# Mutational analysis of a minibinder against a secreted decapod protein

The binder covers a largely aromatic surface on a secreted protein from Decapoda. A tryptophan and three phenylalanines run consecutively from a loop into a strand, bordered by a tyrosine, a histidine and several charged residues. The 85-residue minibinder meets this surface mainly through two helices.

Target sequence: MKVLLLLLATVALASVQSEGWCRCAAFVTYEHSEIMVYESDEIQIDNCVDDAKQCKNACVNQMNTESNNGDLWYLDASGQTIGQQICTYLADRWFFFLHNHRVYGYYEICGGAWQYTGIASQQMLCCNGGKQEHCVTA

Starting binder sequence: MSELSLEDIRFAYEVVDGRIVFLYLYYRGRVYVVEREVEGEPDDEELREILAALFNRLQRKIAGRFSREEREAILEAFMRRFIDQ

Co-folded model of the target and the binder:
Amino acid sequence: MKVLLLLLATVALASVQSEGWCRCAAFVTYEHSEIMVYESDEIQIDNCVDDAKQCKNACVNQMNTESNNGDLWYLDASGQTIGQQICTYLADRWFFFLHNHRVYGYYEICGGAWQYTGIASQQMLCCNGGKQEHCVTA
Amino acid sequence: MSELSLEDIRFAYEVVDGRIVFLYLYYRGRVYVVEREVEGEPDDEELREILAALFNRLQRKIAGRFSREEREAILEAFMRRFIDQ
């Protein structure tokens, strides 16, 4: 009885969390791996348990706003298209060539697993030597 | 000895029996190799895509070994040989 109560108390304590953080990211799938191509700053949320919807909605809103709803050819205030910024991010990480890869939005709560937001880029991404180009099919 | 470190960047590839594609980088007296299996003899467009994917892997394999300037030269050499016609 006391051993069971200690185990239950340990589990209960492990499940109680307060004040949390949220992070947004975008990924492409490449050769059976997920490659991050964008990561946001942390976003404060109320807690790590009950705020999955808050984090998801914050990430959807932020990524859609910053990317003109996933338009990889949208020219933002930086003077570069969203797609070119992704190709540059990848090239800085030694990934120079991508062909026909869609970009998908994700969110993460308190260092947990990345979860899909349901949003994706409007176009496929093609990087040729770190430069965005239109995807061409044979 | 050290004069080999000044040699040109060279790439080569090999398709073995329509089953494996190898990409070779020769630079400064060293050889770096990456490979992948393929399903039959690739045509020119397929080969170009395979070599580009292998180059991504090669760059990760040699990450941190070369300066930014060397990385850019290696990329440009690859582009000239296999991507830009």

All structures and binding changes are computed rather than measured, and reflect how a structure prediction model rates each variant's interface. Residues belong to the binder unless identified as the target's.

1. I83G removes a helix 2 side chain that rests against target F97. The model says I83G weakens the interface. The variant cannot be placed reliably, and lost nonpolar cover for target F97 is a likely cause. The starting design is retained.

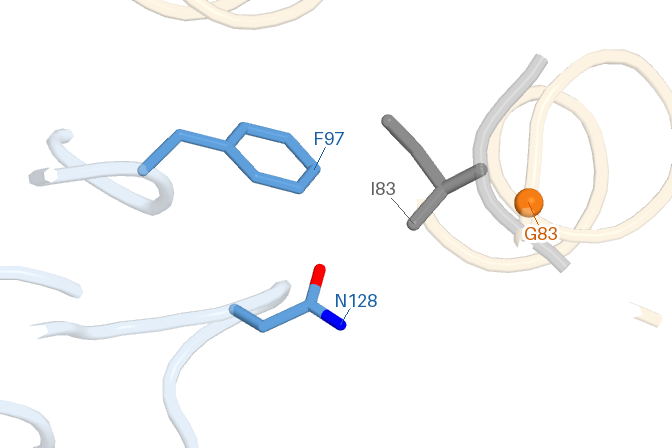
I83G is shown with target F97 and N128, with the old side chain in gray, the new residue in orange and target residues in blue. Only one of the repeated predictions is pictured each time, with dashes for its possible hydrogen bonds; the discussion ignores those that don't recur across predictions.

2. Q59M replaces a helix 1 glutamine lying against target W94 and F96. Its predicted consequence is strengthened binding. Methionine touches the same rings, and R71 gains a hydrogen bond to the backbone of target A91. A flexible, nonpolar side chain probably suits these aromatics better than an amide does. Q59M is carried forward.

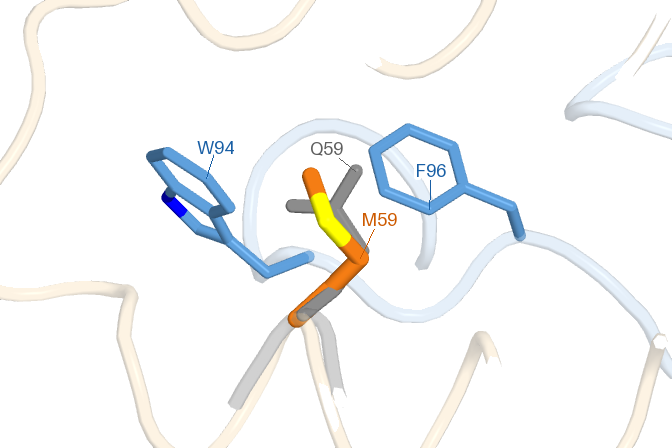
Q59M is shown with target W94 and F96.

3. I9A changes a loop residue with no steady target contact, and A63K one that touches target W94. Their predicted effect, judged against the best design so far, is an improvement. K63 keeps that contact and I62 joins it, while R68 loses a salt bridge to target D92. This step cannot apportion the gain, and both mutations are kept.

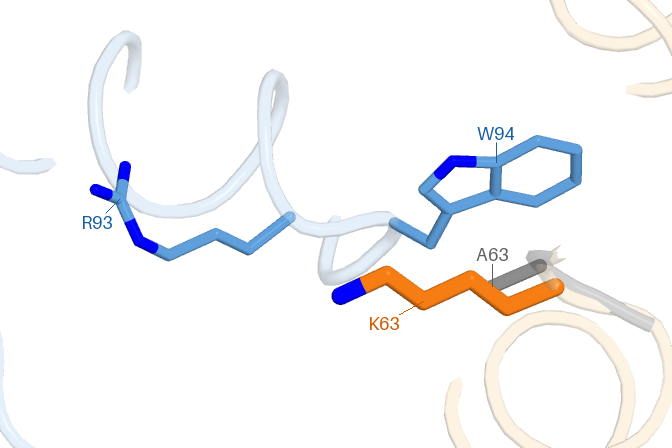
A63K is shown with target R93 and W94.

4. F55L alters a helix 1 contact with target F96 and F97, and K63F alters the loop contact with target W94. The model says the pair greatly weakens the interface. No dependable bound structure emerges. Leucine may underfill the space left by the ring, or phenylalanine may be too bulky at 63. Neither is kept.

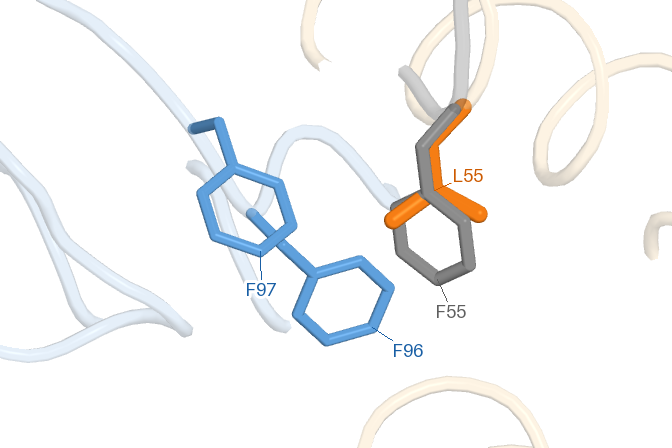
F55L is shown with target F96 and F97.

5. E49I and R60Y change helix 1, where E49 grazes target H99 and R60 lies against target F95. The predicted consequence is weakened binding. I49 meets target H99, Y60 meets target W94, and A53 and N56 gain contacts with target Y30. However, I62, R71 and M79 lose contacts with target W94, A91 and N128, respectively, suggesting an unfavorable shift in the binder's seating. Both mutations are dropped.

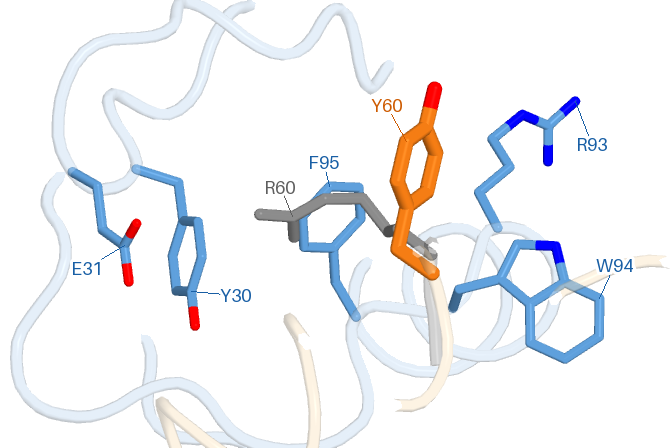
R60Y is shown with target Y30, E31, R93, W94 and F95.

6. N56S is combined with F66Y. In helix 1, N56 hydrogen-bonds to target Y30 and the backbone of target F96 and F97, while loop residue F66 only brushes target W94. The computed effect on binding is a large reduction, with no reliable placement. Serine is probably too short to reproduce the amide's bonds, although F66Y may contribute. The pair is discarded.

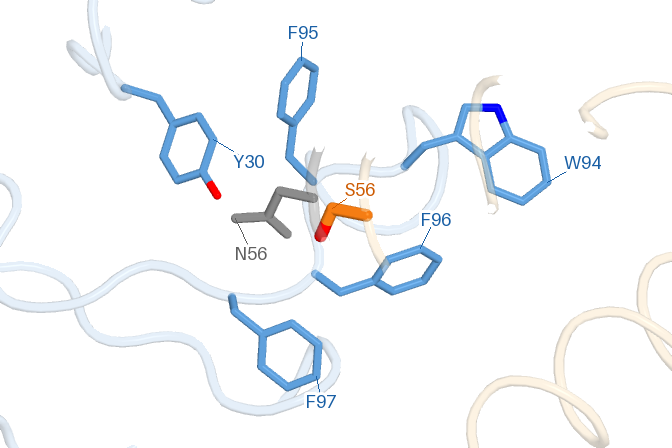
N56S is shown with target Y30, W94, F95, F96 and F97.

7. A53D, K63D and M79I are made together. A53 in helix 1 lightly touches target Y30 and E31, K63 contacts target W94, and M79 in helix 2 covers target F97, N128 and G129. The model says the combination greatly weakens the interface, leaving the bound geometry uncertain. Repulsion between D53 and target E31, or poor fit of a branched residue at 79, could be responsible. None is kept.

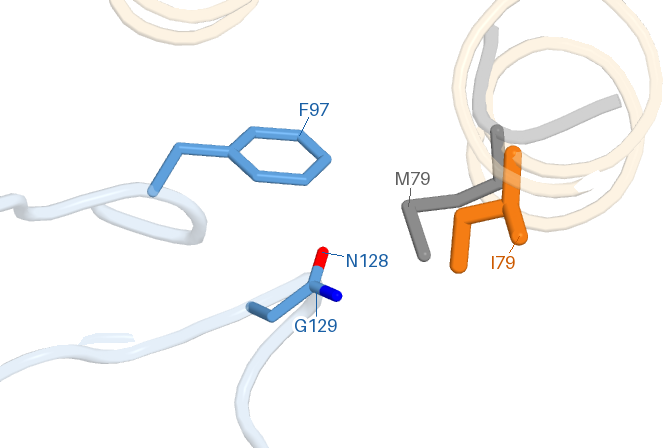
M79I is shown with target F97, N128 and G129.

8. E49H changes the marginal contact with target H99, and N56K replaces the amide bonded to target Y30 and the target backbone. The predicted consequence is greatly weakened binding, without a trustworthy complex. Like serine, lysine cannot match asparagine's arrangement of donor and acceptor, which implicates position 56 without isolating it. Both are dropped.

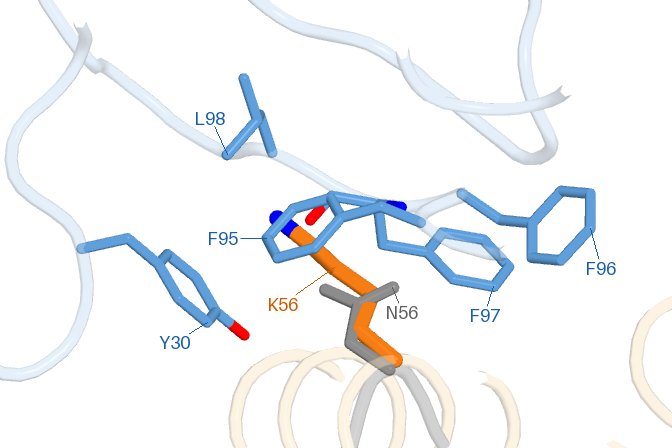
N56K, with the variant laid onto the earlier design's pose, is shown with target Y30, F95, F96, F97 and L98.

9. K63L replaces the lysine against target W94, and R68S a helix 2 arginine that now has no steady partner on the target. The modelled effect on binding is a large reduction. L63 still touches target W94, but R71 loses its bond to target A91 and M79 leaves target N128. These modest changes do not readily explain so large a fall. Neither mutation is retained.

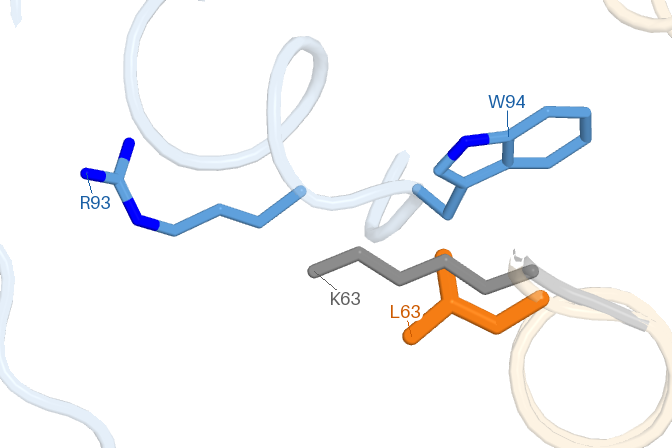
K63L is shown with target R93 and W94.

10. M59F enlarges the residue against target W94 and F96, and F66L shrinks one that skims target W94. The model says these mutations greatly weaken the interface. The variant has no convincing placement. A rigid ring may not fit where methionine bends, or F66 may support the binder's loop. Both are discarded.

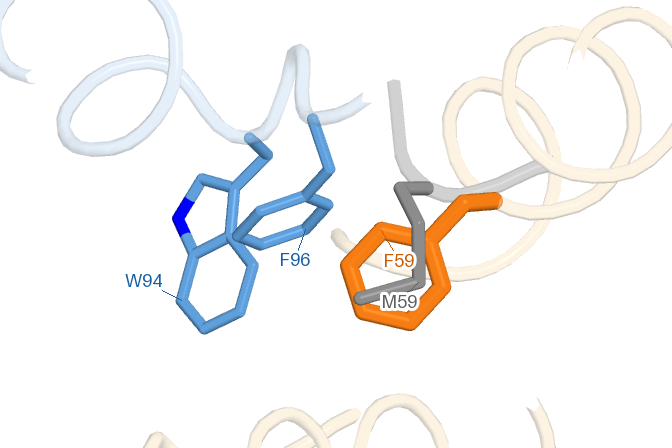
M59F is shown with target W94 and F96.

11. K63A restores the original alanine beside target W94. The predicted consequence is preserved binding. A63 still touches the ring, although M79 loses contact with target N128. The lysine thus appears dispensable, and the gain in step 3 may owe something to I9A. The best design so far keeps K63.

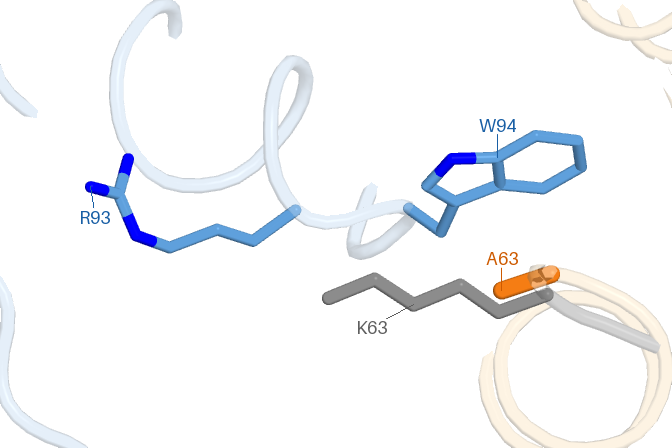
K63A is shown with target R93 and W94.

12. K61E in helix 1 and R68L in helix 2 replace basic residues that lack steady target contacts. Their computed effect, relative to the best design so far, is an improvement. Neither new residue engages the target, but E49 regains a hydrogen bond to target H99. The benefit may be indirect, through charge balance or helix positioning. Both are carried forward.

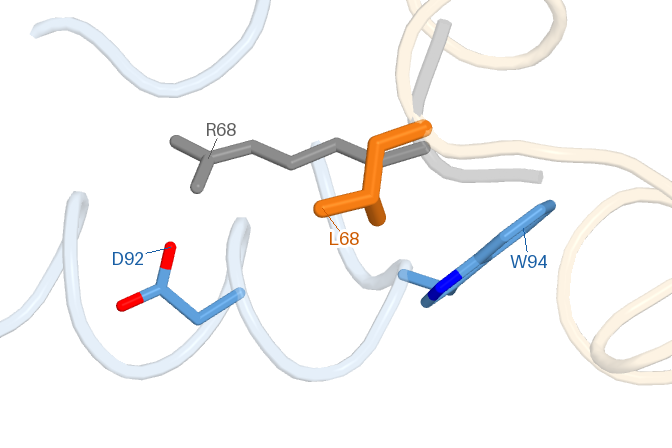
R68L is shown with target D92 and W94.

13. E49D shortens the residue bonded to target H99, and R60I replaces an arginine now just grazing target W94. The model says the pair leaves the interface about as strong as before. D49 loses its hold on target H99, while I60 brushes target R93, W94 and F95. Either both effects are small or they offset each other. The pair is not adopted.

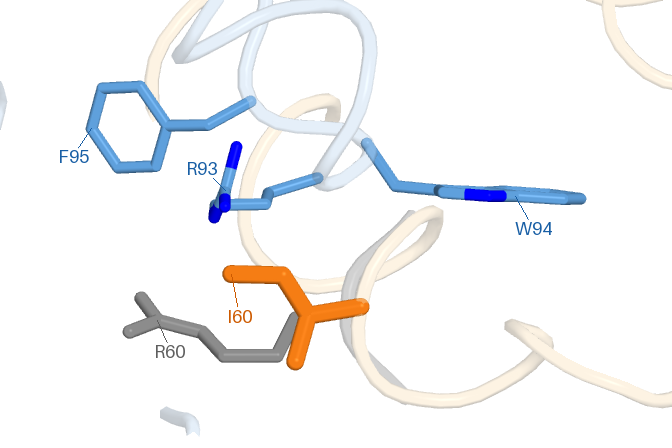
R60I is shown with target R93, W94 and F95.

14. R36K changes a strand 3 arginine that forms a salt bridge with target E31. The predicted consequence is preserved binding. Lysine forms the same bridge, suggesting that either positive group serves. R36 stays.

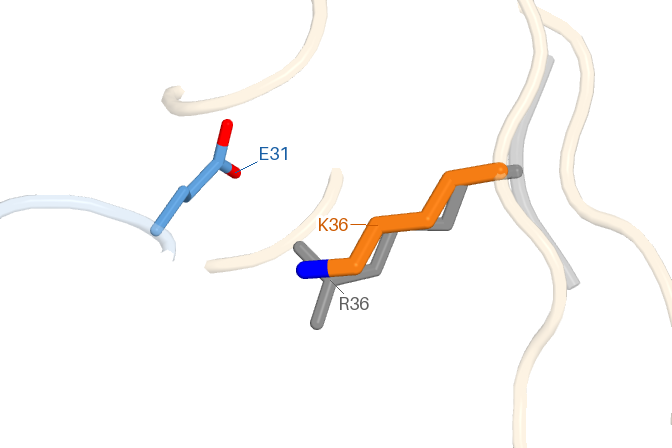
R36K is shown with target E31.

15. V31E in strand 3 and E72D in helix 2, both at positions without steady target contacts, accompany R60I at the edge of target W94. The modelled effect on binding is an improvement. I60 settles against target F95, while the other two remain out of contact. Nonpolar packing plausibly helps, but R60I is never tested alone and brings no gain alongside E49D. All three are kept.

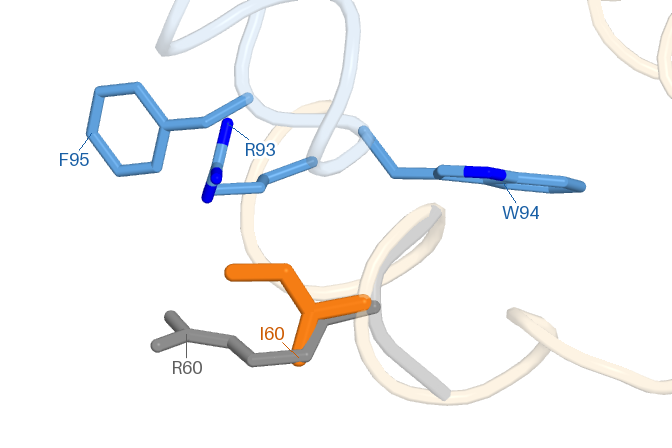
R60I is shown with target R93, W94 and F95.

16. I50V trims a helix 1 residue with no lasting target contact. The model says I50V leaves the strength of the interface essentially intact. V50 also stays clear of the target, and I60 loses its packing against target F95, suggesting that this contact is not essential. I50 is retained.

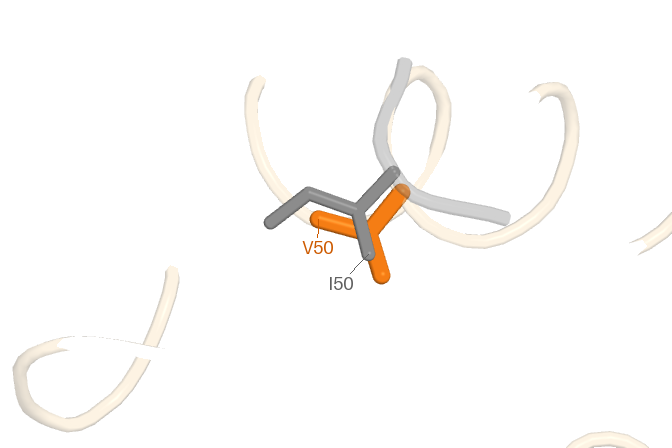
I50V is shown, with no target residue close enough to be drawn.

The best design overall comes from step 15 and carries I9A, V31E, Q59M, R60I, K61E, A63K, R68L and E72D. Its interface is confidently modelled and predicted to be far better than that of the starting design.

Final binder sequence: MSELSLEDARFAYEVVDGRIVFLYLYYRGREYVVEREVEGEPDDEELREILAALFNRLMIEIKGRFSLEERDAILEAFMRRFIDQ

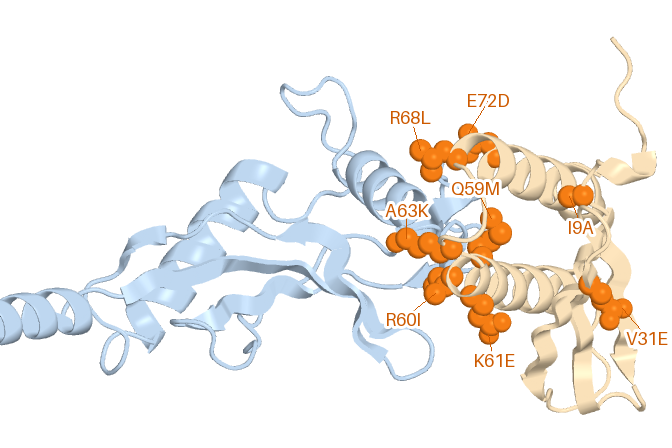
The final complex is shown with the target in pale blue, the binder in pale orange and side chains that differ from the start as orange spheres.

The predictions favor a binder that covers the target's aromatic stretch with well-fitted nonpolar side chains. A52, F55, L75, F78, M79 and I83 surround target F97. M59, the only mutation shown to help on its own, spans target W94 and F96, while I62, K63 and R71 also meet target W94. Position 63 accepts alanine or lysine, and position 60 accepts isoleucine beside target F95.

Among polar contacts, the predictions favor asparagine at 56, bonded to target Y30 and the backbone of target F96 and F97. R71 bonds to the backbone of target A91 and E49 to target H99, although the latter bond appears less critical.

The predictions disfavor glycine at 83. They also disfavor combinations that replace N56 or F66, shrink F55, put a ring at 59 or 60, include D53 with I79, or place phenylalanine, leucine or aspartate at 63, although the individual costs of these mutations remain unresolved.